The target is an NlpC/P60 family protein from Desulfovibrio, and the sequence shown may be only one of its domains.

Target sequence: MMDLDQYVGLPWKLGGRDSRGLDCFGLVRLVLAEQAGILLPDWLDDPDALARSVSDRCRAFERHRPDMDFFLPVPPFRQQVLDIAAFFRGGVMWHMGILVEYPDIILHIEDTTGSQRESLSRRPDLRAQLGGFYRARCR

Starting binder sequence, the first incumbent: MSREEELEEVLDLLLSIATQFFNWVRIHGIDYFTADDIEFVAELFEEYYEKGKKLIEGEEERKILEEFYRYMMRKFREFSERIEERERR

Predicted starting complex, target first:
């Protein structure tokens, strides 16, 4: 059984990839590795992955999406637990989280609050920017 | 849950469906949609519209919801038709 509550309350850290500090991608990567055995690259050698802008950090994810087996777009409202929620501004991904309860409760991390569960229907700022969900696959 | 809380939840979900659908189309186009995907979203939207219609007590608010429903169903049909044309290729 997946234990997703263990990921609540973790601290934010730019470029963080373990439970002592995570950014938005780091949290998604950690959860997928531990709960589904899906190993995403950490991309710490990509200059955009360590940029101060969240959008630039998510650009590493977007740069590789068309060429990777890892991420398939999920049609609206066919998302399932462990699908990746992606948030966009001006056509650029700036934030992400992971679905923990259908249809719209995600686990995500922000620099001001650390990681938490949130309902997107009660976060209209995030809901307005949700581009959809993506399913990671084990290779 | 009170009627008002239930109505807010239903309206938030209708907005979420609409927002997610249009954002998806804007970002991905129709390349990853099938006609079944549109039908699924349309049926889900209609289900929650009917629930919201039963919970709304104001006539003007019900009229606004109905106008939103008609608009969204027209859009789902338009995109479904575009996908069906693509699939005939």

Every structure and every effect on binding described here was computed from models, and none has been tested in the laboratory.

The first mutant carried phenylalanine in place of Gln20. This residue sat in the binder's first helix, where its side chain lay against Phe77 and Leu130 of the target. Summary for phenylalanine at position 20: a neutral change, by prediction, so Gln20 stayed. The modeled binder shifted somewhat on the target. Phe20 kept both old contacts and added Asp104 and Arg127, while the binder's Trp24 let go of the target's Pro73 and its Asn23 lost a hydrogen bond to the backbone of Leu130. The wider reach of the aromatic ring was probably offset by those losses.

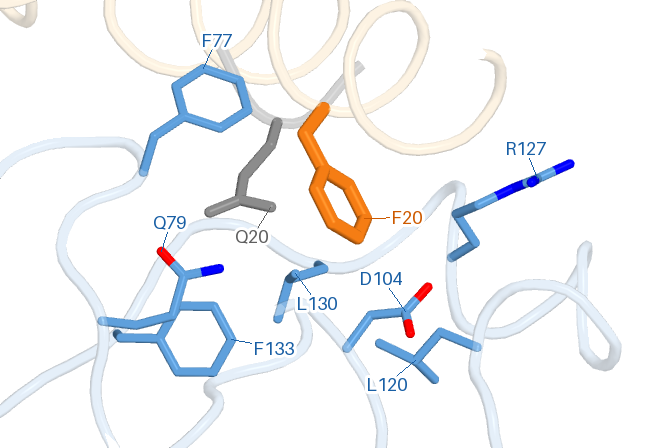
Phenylalanine (orange) in place of the binder's Gln20 (gray), with target residues including Phe77, Arg127 and Leu130 in blue. Only one of the repeated predictions is pictured each time, with dashes for its possible hydrogen bonds; the description keeps to bonds found in a majority of the models.

The next mutant had glycine in place of Asp37, in the binder's second helix. Asp37 rested on the target's Pro75 and formed a salt bridge with its Arg78. The glycine variant's engagement with the target was predicted to fade severely, and Asp37 was kept. The model did not settle on a reliable placement for this mutant, so its contacts cannot be read. Glycine has no side chain to carry a charge, and losing the partner for Arg78 is the likeliest cause.

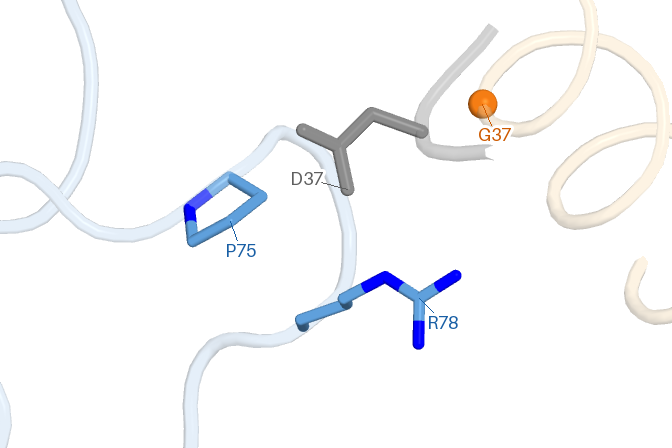
Glycine in place of the binder's Asp37, shown with Pro75 and Arg78 of the target.

Position 20 came up again, this time with valine in place of Gln20, which in the incumbent still touched the target's Phe77 and Leu130. The valine variant behaved as a compromised binder in the predictions, and the incumbent was unchanged. No trustworthy arrangement emerged at the interface. Valine is shorter than either glutamine or phenylalanine, so it may simply have failed to fill the space between helix and target.

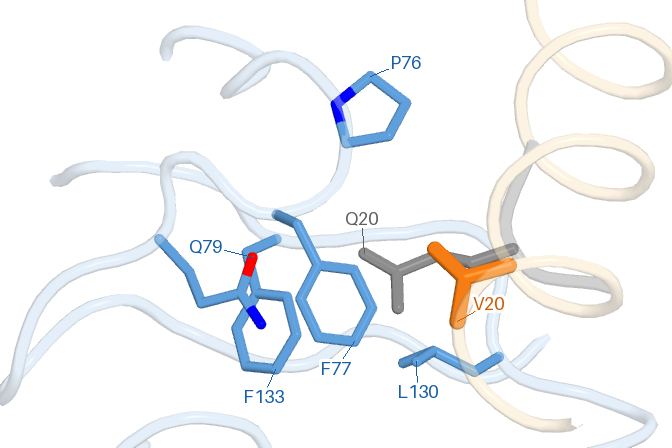
Valine in place of the binder's Gln20, with target residues including Phe77, Leu130 and Phe133.

Another mutant put glycine in place of Ile17, a first-helix residue whose side chain packed against the target's Phe77. Summary for glycine at position 17: a predicted setback, and isoleucine remained. Here too the model gave no dependable view of the interface. Glycine removes the greasy side chain that met Phe77 and also tends to loosen a helix; either effect could have contributed.

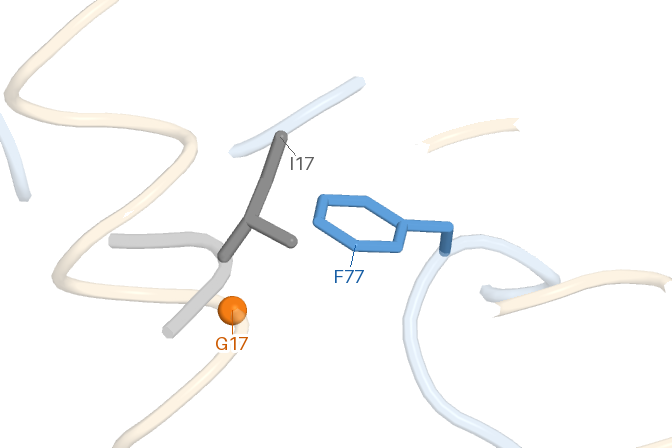
Glycine in place of the binder's Ile17, with the target's Phe77.

The following change was methionine in place of Leu13, near the start of the first helix, where leucine lay on the target's Phe77. The methionine variant's engagement with the target was predicted to intensify, and Met13 was carried forward into a new incumbent. Met13 touched Phe77 just as Leu13 had, with no other change of note. Methionine is the longer and more flexible of the two, but the contacts themselves do not explain the gain.

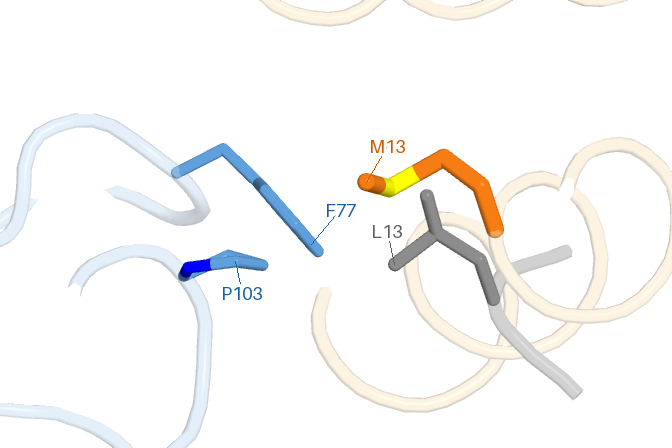
Methionine in place of the binder's Leu13, with Phe77 and Pro103 of the target.

Ile17, still seated against the target's Phe77, was next replaced: this mutant had histidine in place of Ile17. It behaved as a badly compromised binder in the predictions, and isoleucine was retained. The model again could not place the binder with confidence. Histidine has size enough to reach Phe77, so its polarity, poorly matched to a greasy contact, is the more probable fault.

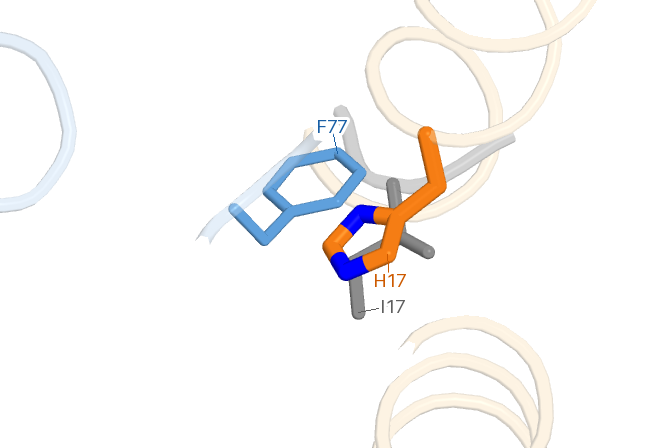
Histidine in place of the binder's Ile17, with the target's Phe77.

The next mutant had tyrosine in place of Ser16, one turn of the first helix before Gln20. The small serine made only slight contact with the target's Phe77 and Arg127. Summary for tyrosine at position 16: a predicted improvement, and Tyr16 joined Met13 in the incumbent. The new side chain covered Phe77, Asp104, Leu120, Ser121 and Arg127 and formed a hydrogen bond to the backbone of Pro103. Met13 moved from Phe77 to Pro103, and the salt bridge between the binder's Asp12 and the target's Arg127 disappeared. A large aromatic side chain with a polar tip probably more than repaid that loss.

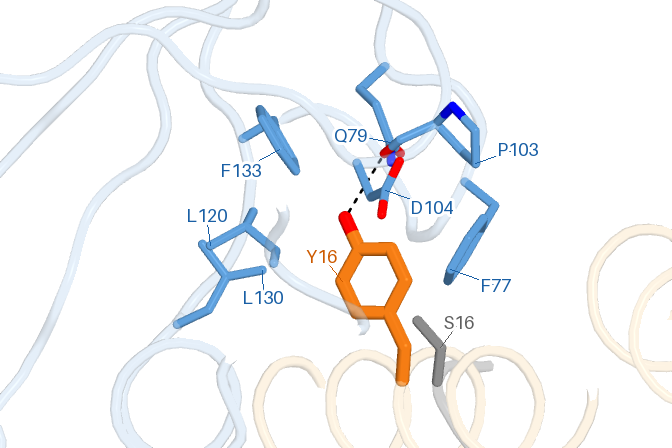
Tyrosine in place of the binder's Ser16, with target residues including Phe77, Pro103, Asp104 and Leu120.

With Tyr16 in place, phenylalanine in place of Gln20 was tried once more. Gln20 now touched the target's Pro76, Phe77, Leu130 and Phe133. The phenylalanine variant's engagement with the target was predicted to remain steady, and Gln20 stayed in the incumbent. Phe20 held all four contacts and added Gly132, while the binder's His28 gained a hydrogen bond to the backbone of Gly131. Glutamine already spanned most of this surface, which may be why the ring brought no clear benefit.

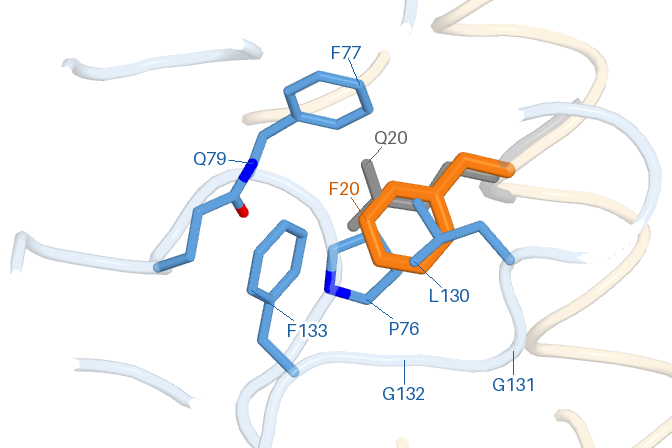
Phenylalanine in place of Gln20 in the binder that carries Tyr16, with target residues including Pro76, Phe77, Leu130 and Phe133.

Lysine in place of Phe21 came next. This first-helix phenylalanine only grazed the target's Pro76. The lysine variant behaved as a severely compromised binder in the predictions, and Phe21 was kept. Lys21 had no lasting contact with the target, Tyr16 lost its hold on Leu120 and Ser121, and the binder's Asp12 came close to the target's Asp104, a pairing of like charges. As Phe21 did so little at the interface, its main role may be to support the binder's own fold, where a charged lysine would fit poorly.

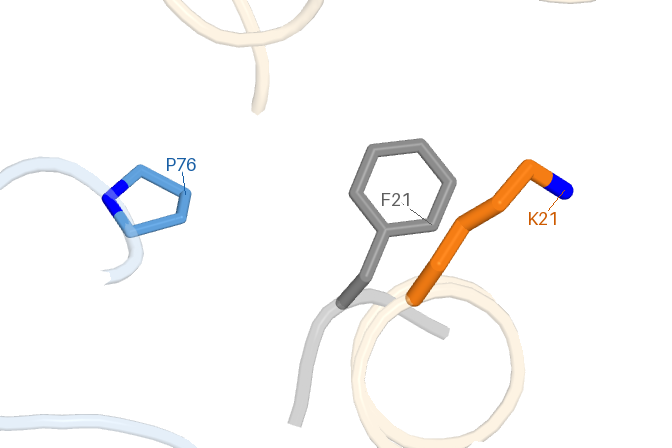
Lysine in place of the binder's Phe21, with the target's Pro76.

The next mutant had aspartate in place of Glu9, near the beginning of the first helix, where glutamate was only marginally in touch with the target's Arg122. Summary for aspartate at position 9: a neutral change, by prediction, and Glu9 was retained. Asp9 did form a salt bridge with Arg122. The negative charge was there before and after, and the pairing apparently added little at this edge of the interface.

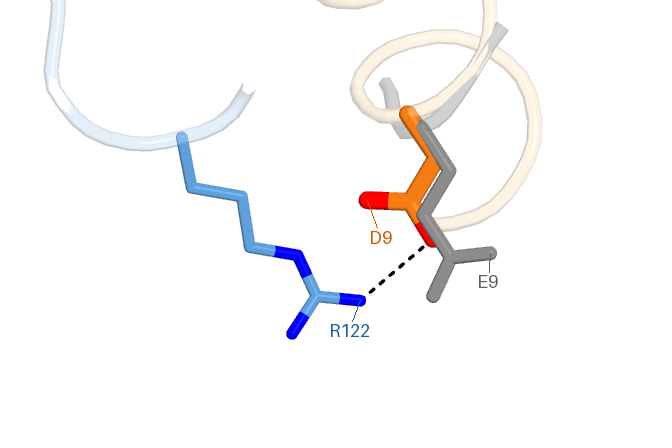
Aspartate in place of the binder's Glu9, with the target's Arg122.

Three changes were then made together: alanine in place of Met13, leucine in place of Tyr16 and isoleucine in place of Tyr32. Met13 had been lying on the target's Pro103, Tyr16 had its broad set of contacts and its hydrogen bond to the backbone of Pro103, and Tyr32, in the loop between the helices, rested on Pro73. The triple variant's engagement with the target was predicted to fade drastically, and none of the changes was adopted. Ala13 scarcely met Phe77. Leu16 kept Phe77, Asp104 and Arg127 but lost Leu120, Ser121 and the hydrogen bond, while Ile32 still touched Pro73. The smaller side chains at 13 and 16 look the likelier cause, though the changes were not separated.

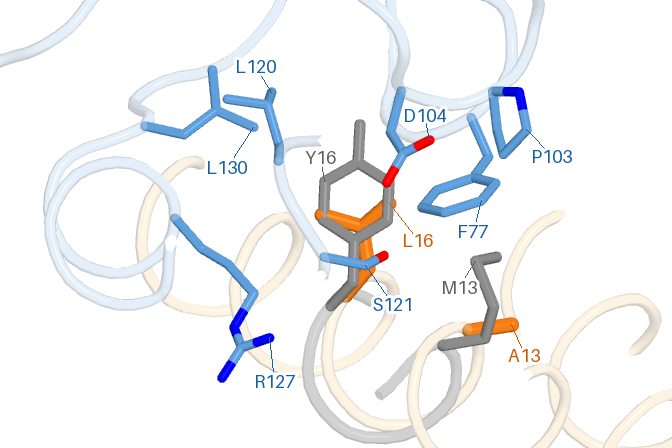
Leucine in place of Tyr16 and alanine in place of Met13 in the binder, with target residues including Phe77, Pro103, Leu120 and Ser121.

Another triple mutant combined phenylalanine in place of Gln20, histidine in place of Trp24 and histidine in place of Phe40. Gln20 had its four contacts as before. Trp24, in the first helix, lay across the target's Pro73, Val74, Pro75, Pro76 and Gly132, and Phe40, in the second, sat on Phe77 and Arg78. The combination behaved as an improved binder in the predictions, and all three changes entered the incumbent. Phe20 now reached Gly131 and Gly132 as well. His24 kept only Pro73 and Pro76 but formed a hydrogen bond to the backbone of Val74, and His40 kept its packing while adding one to the backbone of Phe77. Since Phe20 alone had been neutral, the histidines may have mattered, through hydrogen bonds that the old side chains did not make; the three were never tested apart.

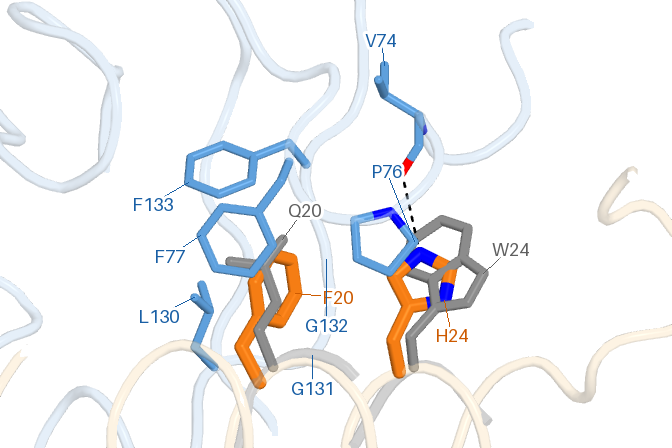
Phenylalanine in place of Gln20 and histidine in place of Trp24 in the binder, with target residues including Val74, Pro76, Phe77 and Leu130.

Phenylalanine in place of Tyr32 followed, at the loop position resting on the target's Pro73. Summary for phenylalanine at position 32: a neutral change, by prediction, so tyrosine stayed. Phe32 spread over Pro73, Val74 and Pro75, but His24 lost its hydrogen bond to the backbone of Val74. Both residues are flat aromatics, and the hydroxyl group seems to have mattered little here.

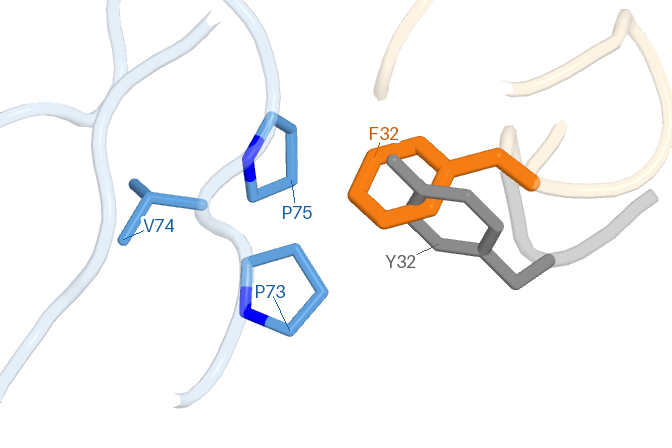
Phenylalanine in place of the binder's Tyr32, with Pro73, Val74 and Pro75 of the target.

The next mutant had leucine in place of Asp37, which still touched the target's Pro75 and held its salt bridge with Arg78. The leucine variant's engagement with the target was predicted to fade sharply, and Asp37 remained. Leu37 lay on Pro75, Pro76 and Arg78, so there was no shortage of contact. What it could not offer was a negative charge to pair with Arg78, which is the probable reason for the loss.

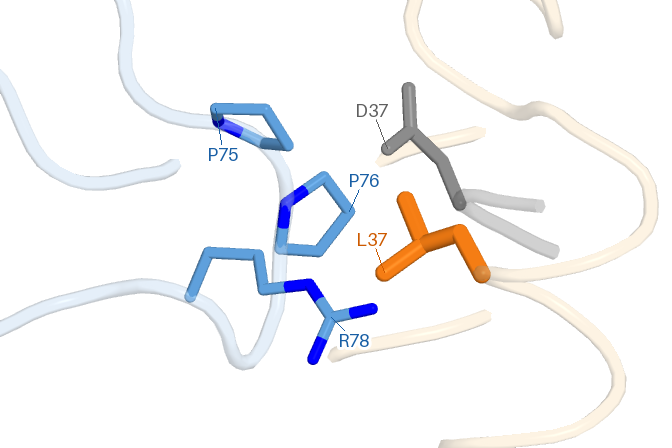
Leucine in place of the binder's Asp37, with Pro75, Pro76 and Arg78 of the target.

Glutamate in place of Leu15 was the next change. Leu15, in the first helix, packed against the target's Arg127. The glutamate variant behaved as a binder equivalent to the incumbent in the predictions, and Leu15 was kept. Glu15 was hardly in contact with Arg127, despite the opposite charges, while Glu9 picked up a salt bridge with Arg122. The contact made by Leu15 was probably worth little to begin with.

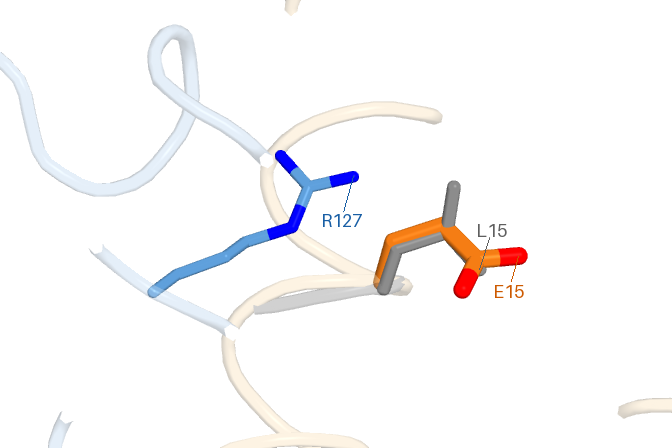
Glutamate in place of the binder's Leu15, with the target's Arg127.

Three changes again came together: glutamine in place of Leu15, alanine in place of Ile17 and serine in place of Asp37. Their predecessors met the target at Arg127, at Phe77, and at Pro75 and Arg78 respectively. Summary for the trio: a predicted setback, and none was taken up. Gln15 formed a hydrogen bond with Arg127, but Ala17 hardly reached Phe77, and Ser37 kept Pro75 without the salt bridge to Arg78. Lost greasy contact at 17 and lost charge at 37 are both plausible causes, and this mutant cannot divide the blame.

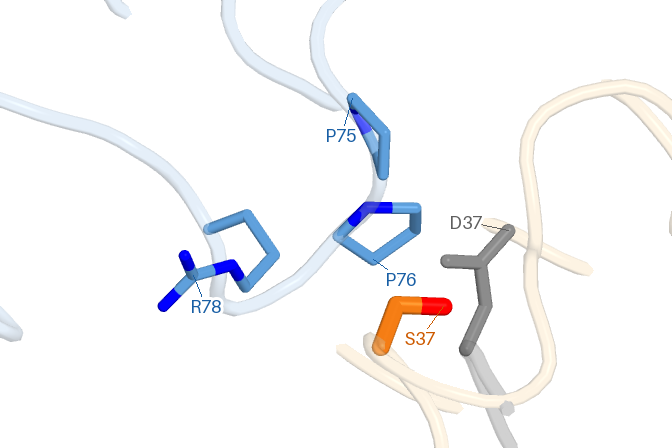
Serine in place of the binder's Asp37, with Pro75, Pro76 and Arg78 of the target.

The next mutant joined proline in place of Asp12, arginine in place of Asn23 and tyrosine in place of Leu44. Asp12 touched the target's Ser121, the side chain of Asn23 formed hydrogen bonds to the backbone of Arg127, Ala128 and Leu130, and Leu44, in the second helix, lay on Phe77. The trio's engagement with the target was predicted to fade profoundly, and the incumbent stood. Pro12 still met Ser121, and Tyr44 added Tyr102 and Pro103 to Phe77. Arg23 kept the bond to the backbone of Ala128 and gained one to that of Phe88, but lost those to Arg127 and Leu130. Proline is poorly tolerated inside a helix, so it may have done much of the harm, though the changes were not isolated.

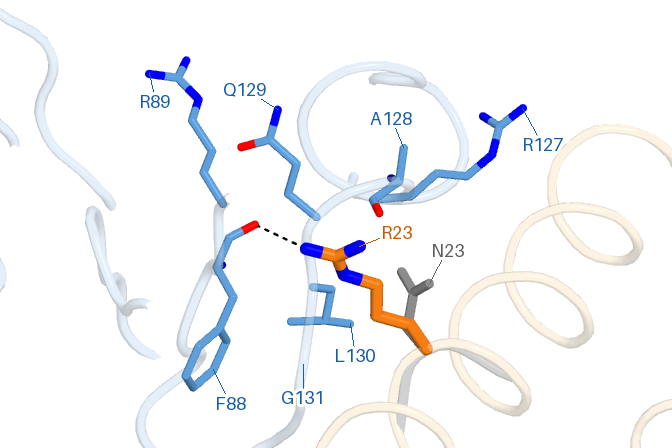
Arginine in place of the binder's Asn23, with target residues including Phe88, Arg127, Ala128 and Leu130.

Aspartate in place of Phe20 was the last change. Phe20 covered the target's Pro76, Phe77, Leu130, Gly131, Gly132 and Phe133. The aspartate variant behaved as a compromised binder in the predictions, and Phe20 stayed. Asp20 touched only Phe77, and Tyr16 also lost Leu130. A short, charged side chain is likely a poor match for this largely greasy surface.

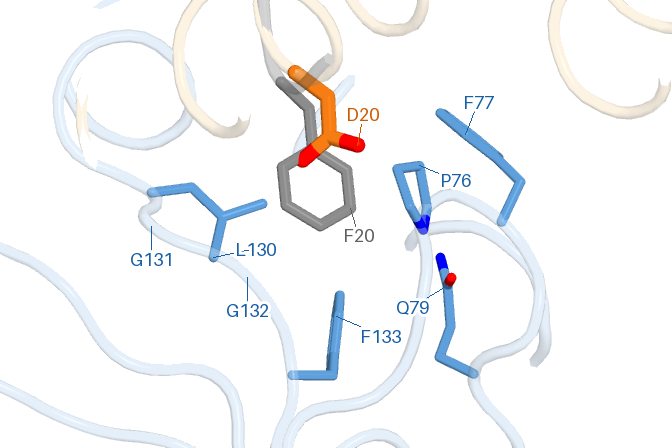
Aspartate in place of the binder's Phe20, with target residues including Pro76, Phe77, Leu130 and Phe133.

The best design overall was therefore the incumbent with Met13, Tyr16, Phe20, His24 and His40, predicted to bind far better than the starting binder.

Final binder sequence: MSREEELEEVLDMLLYIATFFFNHVRIHGIDYFTADDIEHVAELFEEYYEKGKKLIEGEEERKILEEFYRYMMRKFREFSERIEERERR

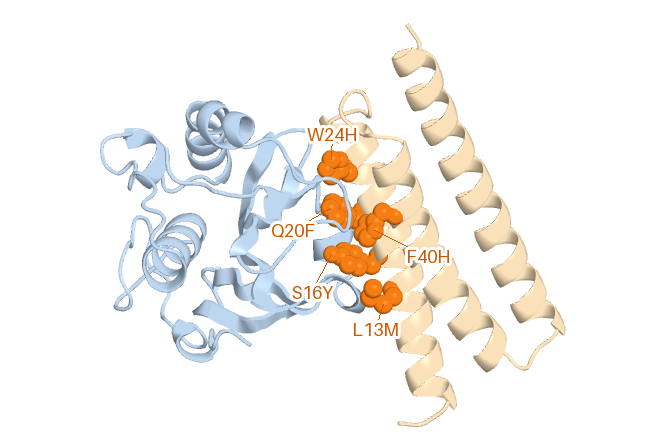
The whole final complex, with the target in pale blue, the binder in pale orange and the side chains that differ from the start as orange spheres.

The predictions favor a binder whose first helix covers the target's Phe77 and the greasy surface around it. Position 17 wants a greasy side chain of isoleucine's size: glycine and histidine both failed there, and alanine was part of a losing trio. Position 20 needs length. Glutamine and phenylalanine were about equal when swapped alone, whereas valine and aspartate lost ground. Position 16 favors tyrosine over serine, and position 13 favors methionine over leucine; trimming both, along with a change at 32, went badly.

On the second helix, position 37 should keep its negative charge opposite the target's Arg78. Glycine and leucine were each heavily penalized there, and leucine's good packing was no substitute. Histidines at 24 and 40 came in with a winning combination, so their separate worth is unproven, and the hydrogen bond from His24 was also lost in a mutant predicted to do just as well.

Phe21 deserves protection despite its slight contact with the target. Asn23, with its hydrogen bonds to the target's backbone, is also best left alone, although arginine there was tested only beside other changes. Positions 9, 15 and 32 tolerated the single swaps tried and offer more freedom. The things to avoid are short or charged side chains at 20, polar ones at 17, the loss of charge at 37 and, more tentatively, proline within the first helix.